Side-chain swaps in a minibinder against a DUF1840 protein

The target was a DUF1840 domain-containing protein from Burkholderiaceae.

Target sequence: MIHQFQTKNAAPVIMLDDLTHRIFNAIGRPFENQGIFLPEQIPGYIERLQAAINAEQNSATSSSASDDDDQSAGLSPLGRRAYPFLELLRRAQESQEPVIWGT

Starting binder sequence: DRLLREVVEDFKNDVGKLITDIVKMGDSRKTSLRKFEIYFKMLVAQAALYLGKVSKRLARRFRETVERENLFGKFEKLLKKRLAEAEAANNQ

Predicted structure:
């Protein structure tokens, strides 16, 4: 199943079922085929998604967690695949706009 | 180069899943091919966005690889085959 997420003034992001389920699990939200992230919810979702990315990365290499090393090194498979979605959330947070999907 | 190769492999895997999902939607052949073109371009842009965080050269090399290997053409042909198979199964 293909899910398209969008917010005003940003390019939409598509994700397939496997990535979408992993992300919704990471942010603590039950998956739905359609829905809305309200602007007030988005900062918490960003925080939880980033924490899940960091946790996966740390689990793989246990000693390499560092905020100073955000170049290509150190991103987990989740971090690489989720990066466009995380950027969408950050833009929606900046603009104080909701994120919608399933239309 | 190792990162580029890993992203290309992830992209190919995602395109394969995209084809499966488009066939399952049950749209007309024309609509399915148009959806594929749109979603393929979005997946390219999303992979290039990630690589562009690392370096603009890697993002450019990714786009060049997609073009050089004709990944759109190869996967579009696969989609056409899968759509024809699904259509034949429905007529049975």
């Amino acid at each position: 199943m293909i899910h398209q997420f969008q917010t005003k003034n940003a390019a939409p992001v598509i994700m397939l079922d496997d990535l979408t389920h992993r992300i919704f699990n990471a942010i603590g939200r039950p998956f739905e085929n359609q829905g809305i992230f309200l602007p007030e919810q988005i900062p918490g979702y960003i925080e939880r998604l980033q924490a899940a990315i960091n946790a996966e990365q740390n689990s793989a290499t246990s000693s390499s967690a560092s905020d100073d090393d955000d170049q290509s090194a150190g991103l987990s498979p989740l971090g690489r695949r989720a990066y466009p979605f995380l950027e969408l959330l950050r833009r929606a947070q900046e603009s104080q706009e909701p994120v919608i999907w399933g239309t | 180069d190792r990162l580029l190769r890993e992203v290309v492999e992830d992209f190919k895997n995602d395109v394969g899943k995209l084809i499966t999902d488009i066939v399952k939607m049950g749209d007309s052949r024309k609509t399915s091919l148009r959806k594929f073109e749109i979603y393929f371009k979005m997946l390219v842009a999303q992979a290039a966005l990630y690589l562009g965080k690392v370096s603009k050269r890697l993002a450019r090399r990714f786009r060049e690889t997609v073009e050089r290997e004709n990944l759109f053409g190869k996967f579009e042909k696969l989609l056409k085959k899968r759509l024809a198979e699904a259509e034949a199964a429905n007529n049975q």

All structures and outcomes here were computed, and none was measured by experiment.

1. The starting design served as the first template, the best design so far against which a mutant was judged. The swap L43E replaced a leucine in binder helix 2 that lay against target Ile14. According to the prediction, it made the binder worse at holding the target, and Leu43 stayed. The mutant could not be placed reliably on the target, so its contacts were unknown, but a charged side chain was probably a poor neighbour for nonpolar Ile14.

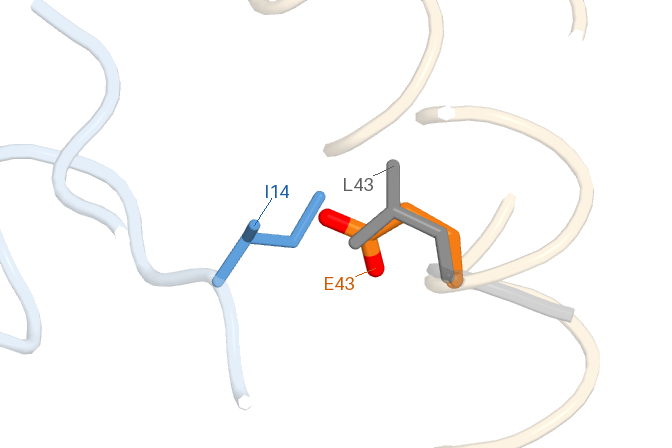
The L43E swap beside target Ile14, with the old side chain in gray, the new one in orange and the target residue in blue. Dashes in these pictures mark polar contacts in a single prediction; the text follows the consensus of the predictions, so the two can differ.

2. This mutant combined E6A in helix 1 with Y50F in helix 2. Binder Glu6 had formed a salt bridge with target Arg80, while Tyr50 had touched target Leu75, Arg80 and Tyr83. The predicted binding outcome was a large gain, and the mutant became the template. Ala6 only grazed Arg80, and Phe50 kept Arg80 and Tyr83. A ring without a hydroxyl may have been easier to bury there, but neither swap was tested alone.

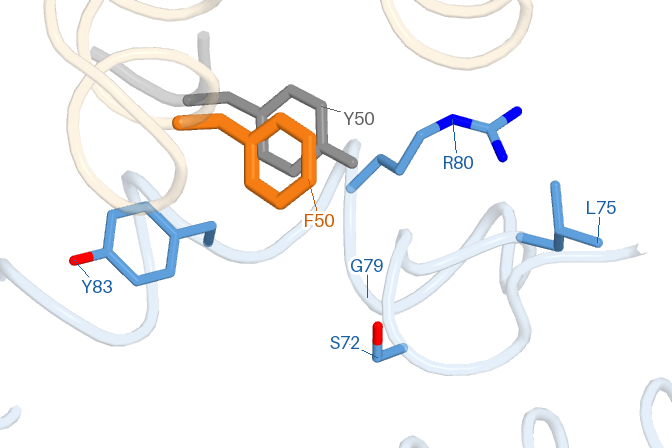
The Y50F swap with target Ser72, Leu75, Gly79, Arg80 and Tyr83.

3. K53S shortened a helix 2 side chain that had rested on target Tyr83. Against the template, this mutant won on predicted affinity and was carried forward. Ser53 still touched Tyr83, so no new partner explained the gain. Possibly a small, neutral residue fitted beside the ring at less cost than a long, flexible, charged one.

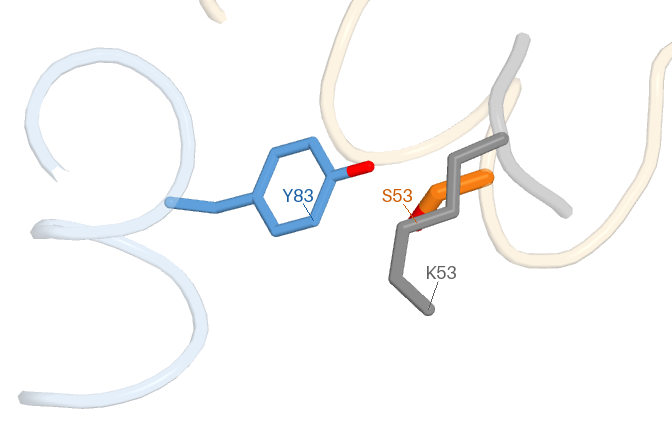
The K53S swap next to target Tyr83.

4. A6W and D21E both lay in helix 1. Binder Ala6 had scarcely reached target Arg80, while Asp21 had touched target Met1 and Ile2 and hydrogen-bonded to the Met1 backbone. With these swaps, the modelled hold on the target tightened, and both entered the template. Trp6 lay against Arg80, and Glu21 kept the contacts of the aspartate. The broad indole ring may have helped, or the longer glutamate may have reached its hydrogen bond more comfortably.

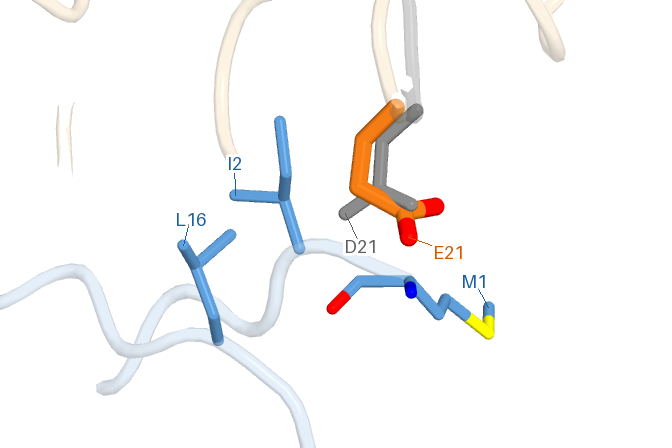
The D21E swap with target Met1, Ile2 and Leu16.

5. W6E and E21D restored the starting residues where binder Trp6 had met target Arg80 and Glu21 had met target Met1 and Ile2. The pair was predicted to make the binder worse at holding the target, so the template stood. Glu6 regained its salt bridge to Arg80, and Asp21 kept the backbone hydrogen bond. An added salt bridge thus did not guarantee a better design, although the loss could have come from either position.

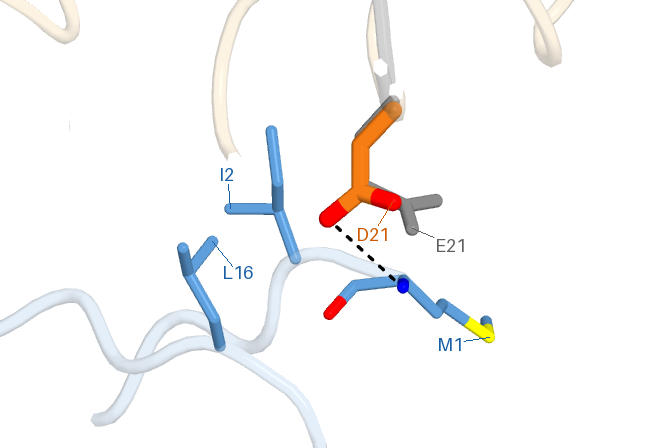
The E21D swap with target Met1, Ile2 and Leu16.

6. Y39F and L49W were made together in helix 2. Binder Tyr39 had covered target Ile2 and Ile14, and Leu49 had touched target Tyr83, Pro84 and Glu87. Relative to the template, the computed binding outcome was a large loss, and neither swap was kept. Both new residues retained those partners, and Trp49 also reached target Arg91. The contacts did not explain the loss; crowding by the tryptophan and removal of the tyrosine hydroxyl were both possible causes.

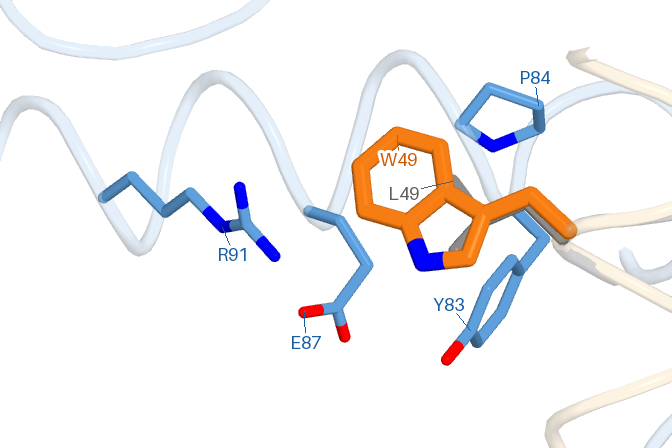
The L49W swap with target Tyr83, Pro84, Glu87 and Arg91.

7. D1S changed the binder's first residue, which sat in a loop ahead of helix 1 and had no lasting contact with the target. The mutant beat the template on predicted affinity and replaced it. Ser1 formed a hydrogen bond to target Asp69, suggesting that a small hydroxyl donor suited this acidic stretch better than another negative charge. The gain came even though binder Asp14 now lay near the like-charged target Asp18.

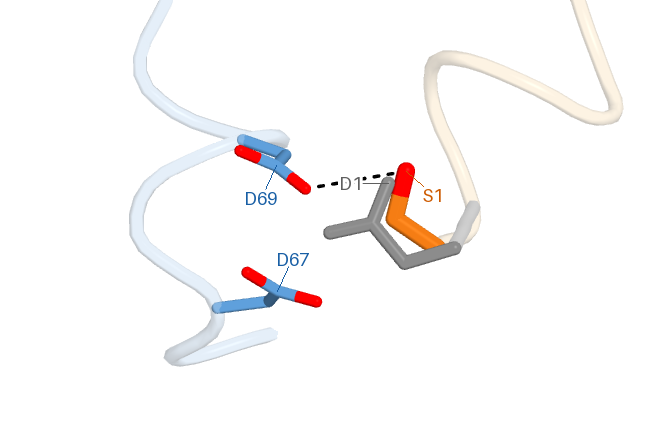
The D1S swap with target Asp67 and Asp69.

8. R2V replaced a helix 1 arginine that had formed a salt bridge with target Asp70. With this swap, the predicted hold on the target was essentially unchanged, and the template kept Arg2. Val2 found no regular partner. Elsewhere, binder Asp10 lost contact with target Arg81, and binder Asp14 moved away from target Asp18. The salt bridge may have been worth little, as is common for pairs exposed to water, or these changes may have offset one another.

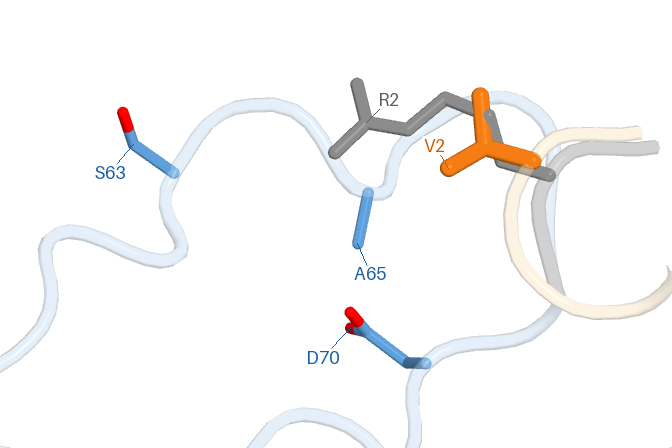
The R2V swap with target Ser63, Ala65 and Asp70.

9. L3E and W6Y altered the start of helix 1, where binder Leu3 had touched target Asp69 and Arg80, and Trp6 had also leaned on Arg80. According to the prediction, the binder became no better or worse at holding the target, and the template was retained. Tyr6 preserved the Arg80 contact, while Glu3 gave up the leucine's packing and put a negative charge near Asp69. This end of the helix appeared tolerant, although opposing effects could not be excluded.

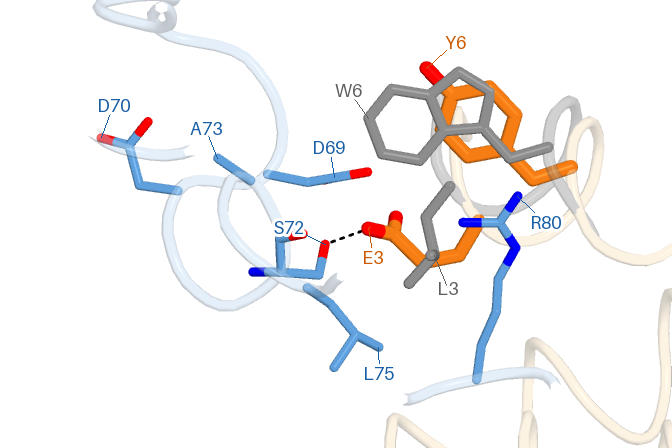
The L3E and W6Y swaps with target Asp69, Asp70, Ser72, Ala73, Leu75 and Arg80.

10. S1R and S53M enlarged two binder serines: Ser1 had hydrogen-bonded to target Asp69, and Ser53 had touched target Tyr83. The predicted binding outcome against the template was a large loss, and both serines stayed. Arg1 made no stable contact despite the nearby acids, Met53 still met Tyr83, and binder Asp10 lost its packing against target Arg81. The missing hydrogen bond and a long side chain at position 53 were both plausible costs.

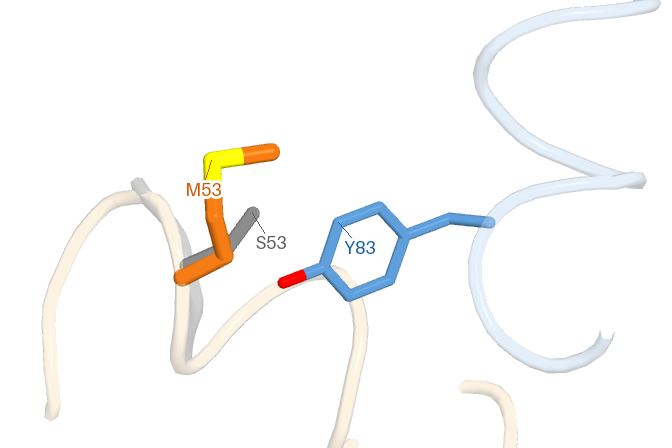
The S53M swap next to target Tyr83.

11. S1T was paired with L43S, changing the binder's hydrogen-bond donor to target Asp69 and its helix 2 leucine against target Ile14. The mutant lost heavily to the template on computed affinity and was set aside. Thr1 did not keep the hydrogen bond, and Ser43 hardly reached Ile14. Binder Leu18 gained contacts with target Ile14 and Leu16, while binder Asp10 and Asp14 both let go of target Arg81. The interface may have shifted around the space left by the leucine, though the swaps' effects could not be separated.

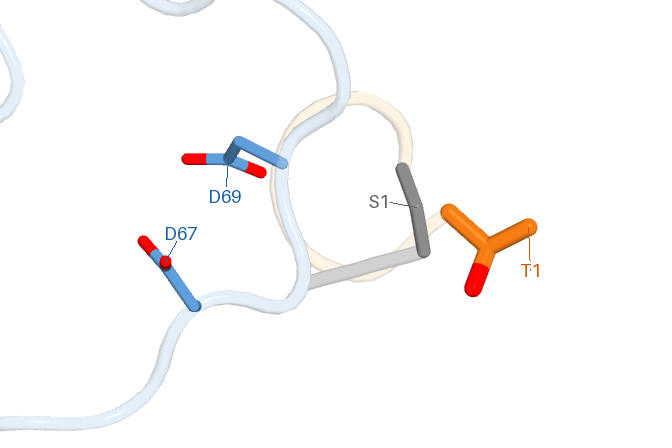
The S1T swap with target Asp67 and Asp69.

12. Q46L replaced a helix 2 glutamine that had touched target Val13 and Pro84 and hydrogen-bonded to the backbone of target Ile14. With this swap, the modelled hold loosened, and Gln46 remained. Leu46 contacted all of those residues, but its side chain could not form the hydrogen bond. Covering a polar backbone group without giving it a partner is costly, which probably explained the preference for an amide among nonpolar neighbours.

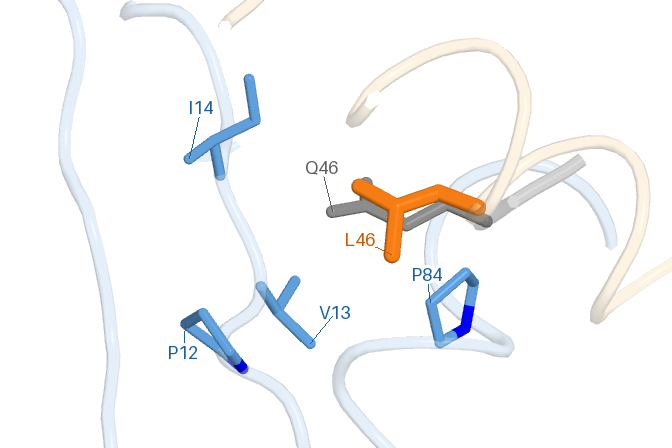
The Q46L swap with target Pro12, Val13, Ile14 and Pro84.

13. S1F put an aromatic ring in place of the binder serine that had hydrogen-bonded to target Asp69. The prediction was that the binder held the target less well, so Ser1 was kept. Phe1 settled against nothing on the target. Of the residues tried here, only serine made the bond; even threonine had not, which suggested that shape mattered along with the hydroxyl.

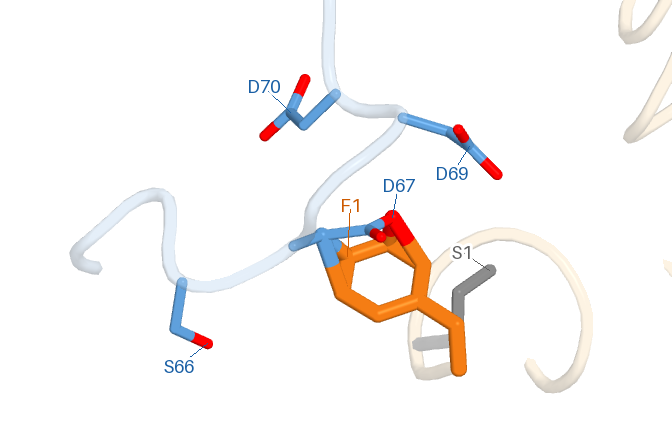
The S1F swap with target Ser66, Asp67, Asp69 and Asp70.

14. L49A trimmed the helix 2 leucine that had rested on target Tyr83 and Pro84. Compared with the template, the expected binding outcome was a loss, and the swap was dropped. Ala49 only brushed Tyr83 and no longer reached Pro84, so the likely cause was lost nonpolar packing. Since the mutant containing Trp49 had also fared badly, a medium-sized side chain seemed the safest fit.

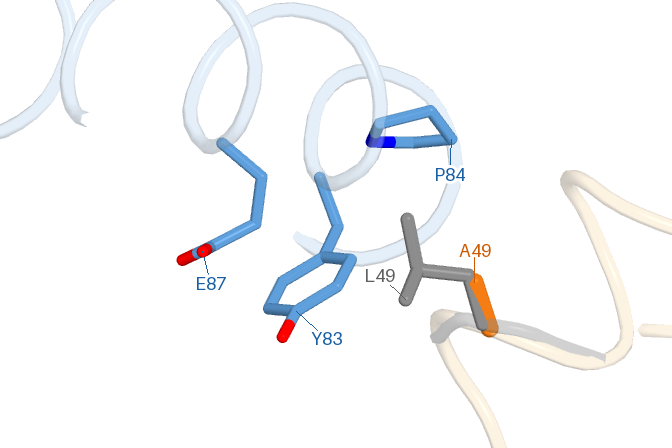
The L49A swap with target Tyr83, Pro84 and Glu87.

15. W6A removed the binder's ring from target Arg80, and R61E reversed a helix 3 charge that had no persistent target contact. The mutant roughly tied with the template on predicted affinity and was not adopted. Ala6 made only a glancing contact with Arg80, and Glu61 found no partner on the target. Unless R61E compensated, the tryptophan added little, which pointed indirectly to D21E as the helpful swap in mutant 4.

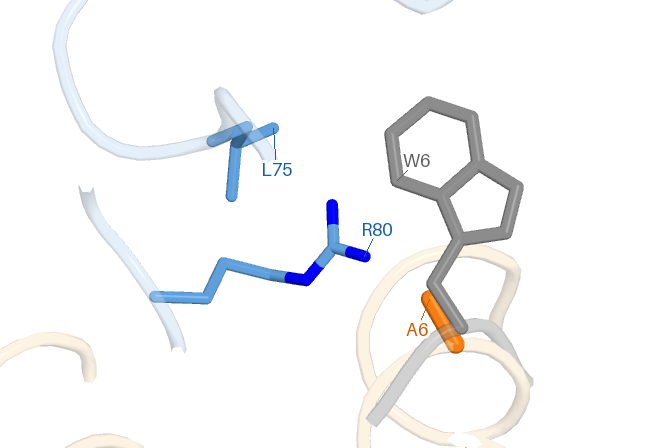
The W6A swap with target Leu75 and Arg80.

16. E21V in helix 1 came with M42A in helix 2. Binder Glu21 had touched target Met1 and Ile2 and hydrogen-bonded to the Met1 backbone, while Met42 had covered target Pro12 and Ile14. With these swaps, the predicted hold loosened greatly, and the template stood. Val21 touched only Met1, without the hydrogen bond, and Ala42 touched only Ile14. Binder Met25 also lost target Ile2. Thinner packing and the missing bond were likely causes, in unknown proportion.

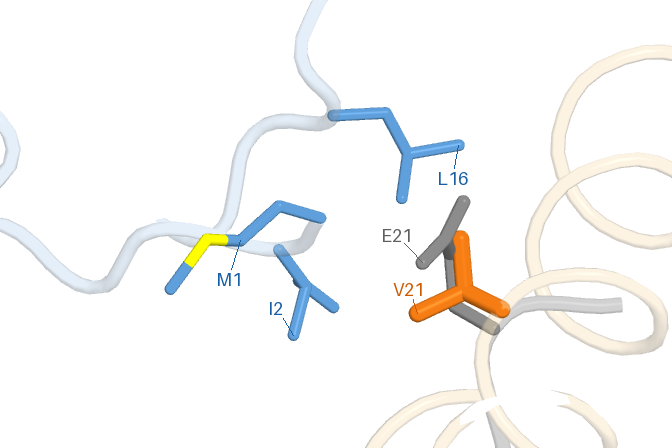
The E21V swap with target Met1, Ile2 and Leu16.

The best design overall was mutant 7, which differed from the start by D1S, E6W, D21E, Y50F and K53S. It ranked far above the start in predicted binding, and its interface was modelled with confidence.

Final binder sequence: SRLLRWVVEDFKNDVGKLITEIVKMGDSRKTSLRKFEIYFKMLVAQAALFLGSVSKRLARRFRETVERENLFGKFEKLLKKRLAEAEAANNQ

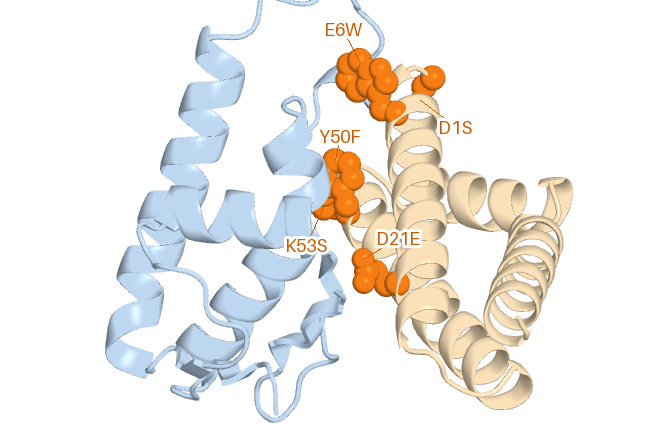
The whole final complex, with the target in pale blue, the binder in pale orange and the side chains that differ from the start as orange spheres.

Taken together, the predictions favored a binder that covered two patches on the target. Binder Leu18, Met25, Tyr39, Met42 and Leu43 covered the nonpolar patch of target Ile2, Pro12 and Ile14, where the clearest evidence was for a hydrophobic residue at position 43. Around target Tyr83 and Pro84, the preferred binder residues were the medium-sized Leu49, the small Ser53 and the aromatic Phe50, the last supported only by a paired swap. The predictions also favored well-placed hydrogen bonds, from binder Gln46 to the target Ile14 backbone, from Ser1 to target Asp69 and, less certainly, from Glu21 to the target Met1 backbone.

Binder positions 2, 3 and 6 appeared more forgiving, and salt bridges from positions 2 and 6 brought no evident advantage. The predictions argued against a charged or small polar residue at 43, a purely nonpolar one at 46, a very small one at 49, a long one at 53, and replacing Ser1. On the weaker evidence of paired swaps, they also discouraged combining Phe39 with a bulky Trp49, or shortening Glu21 and Met42 together.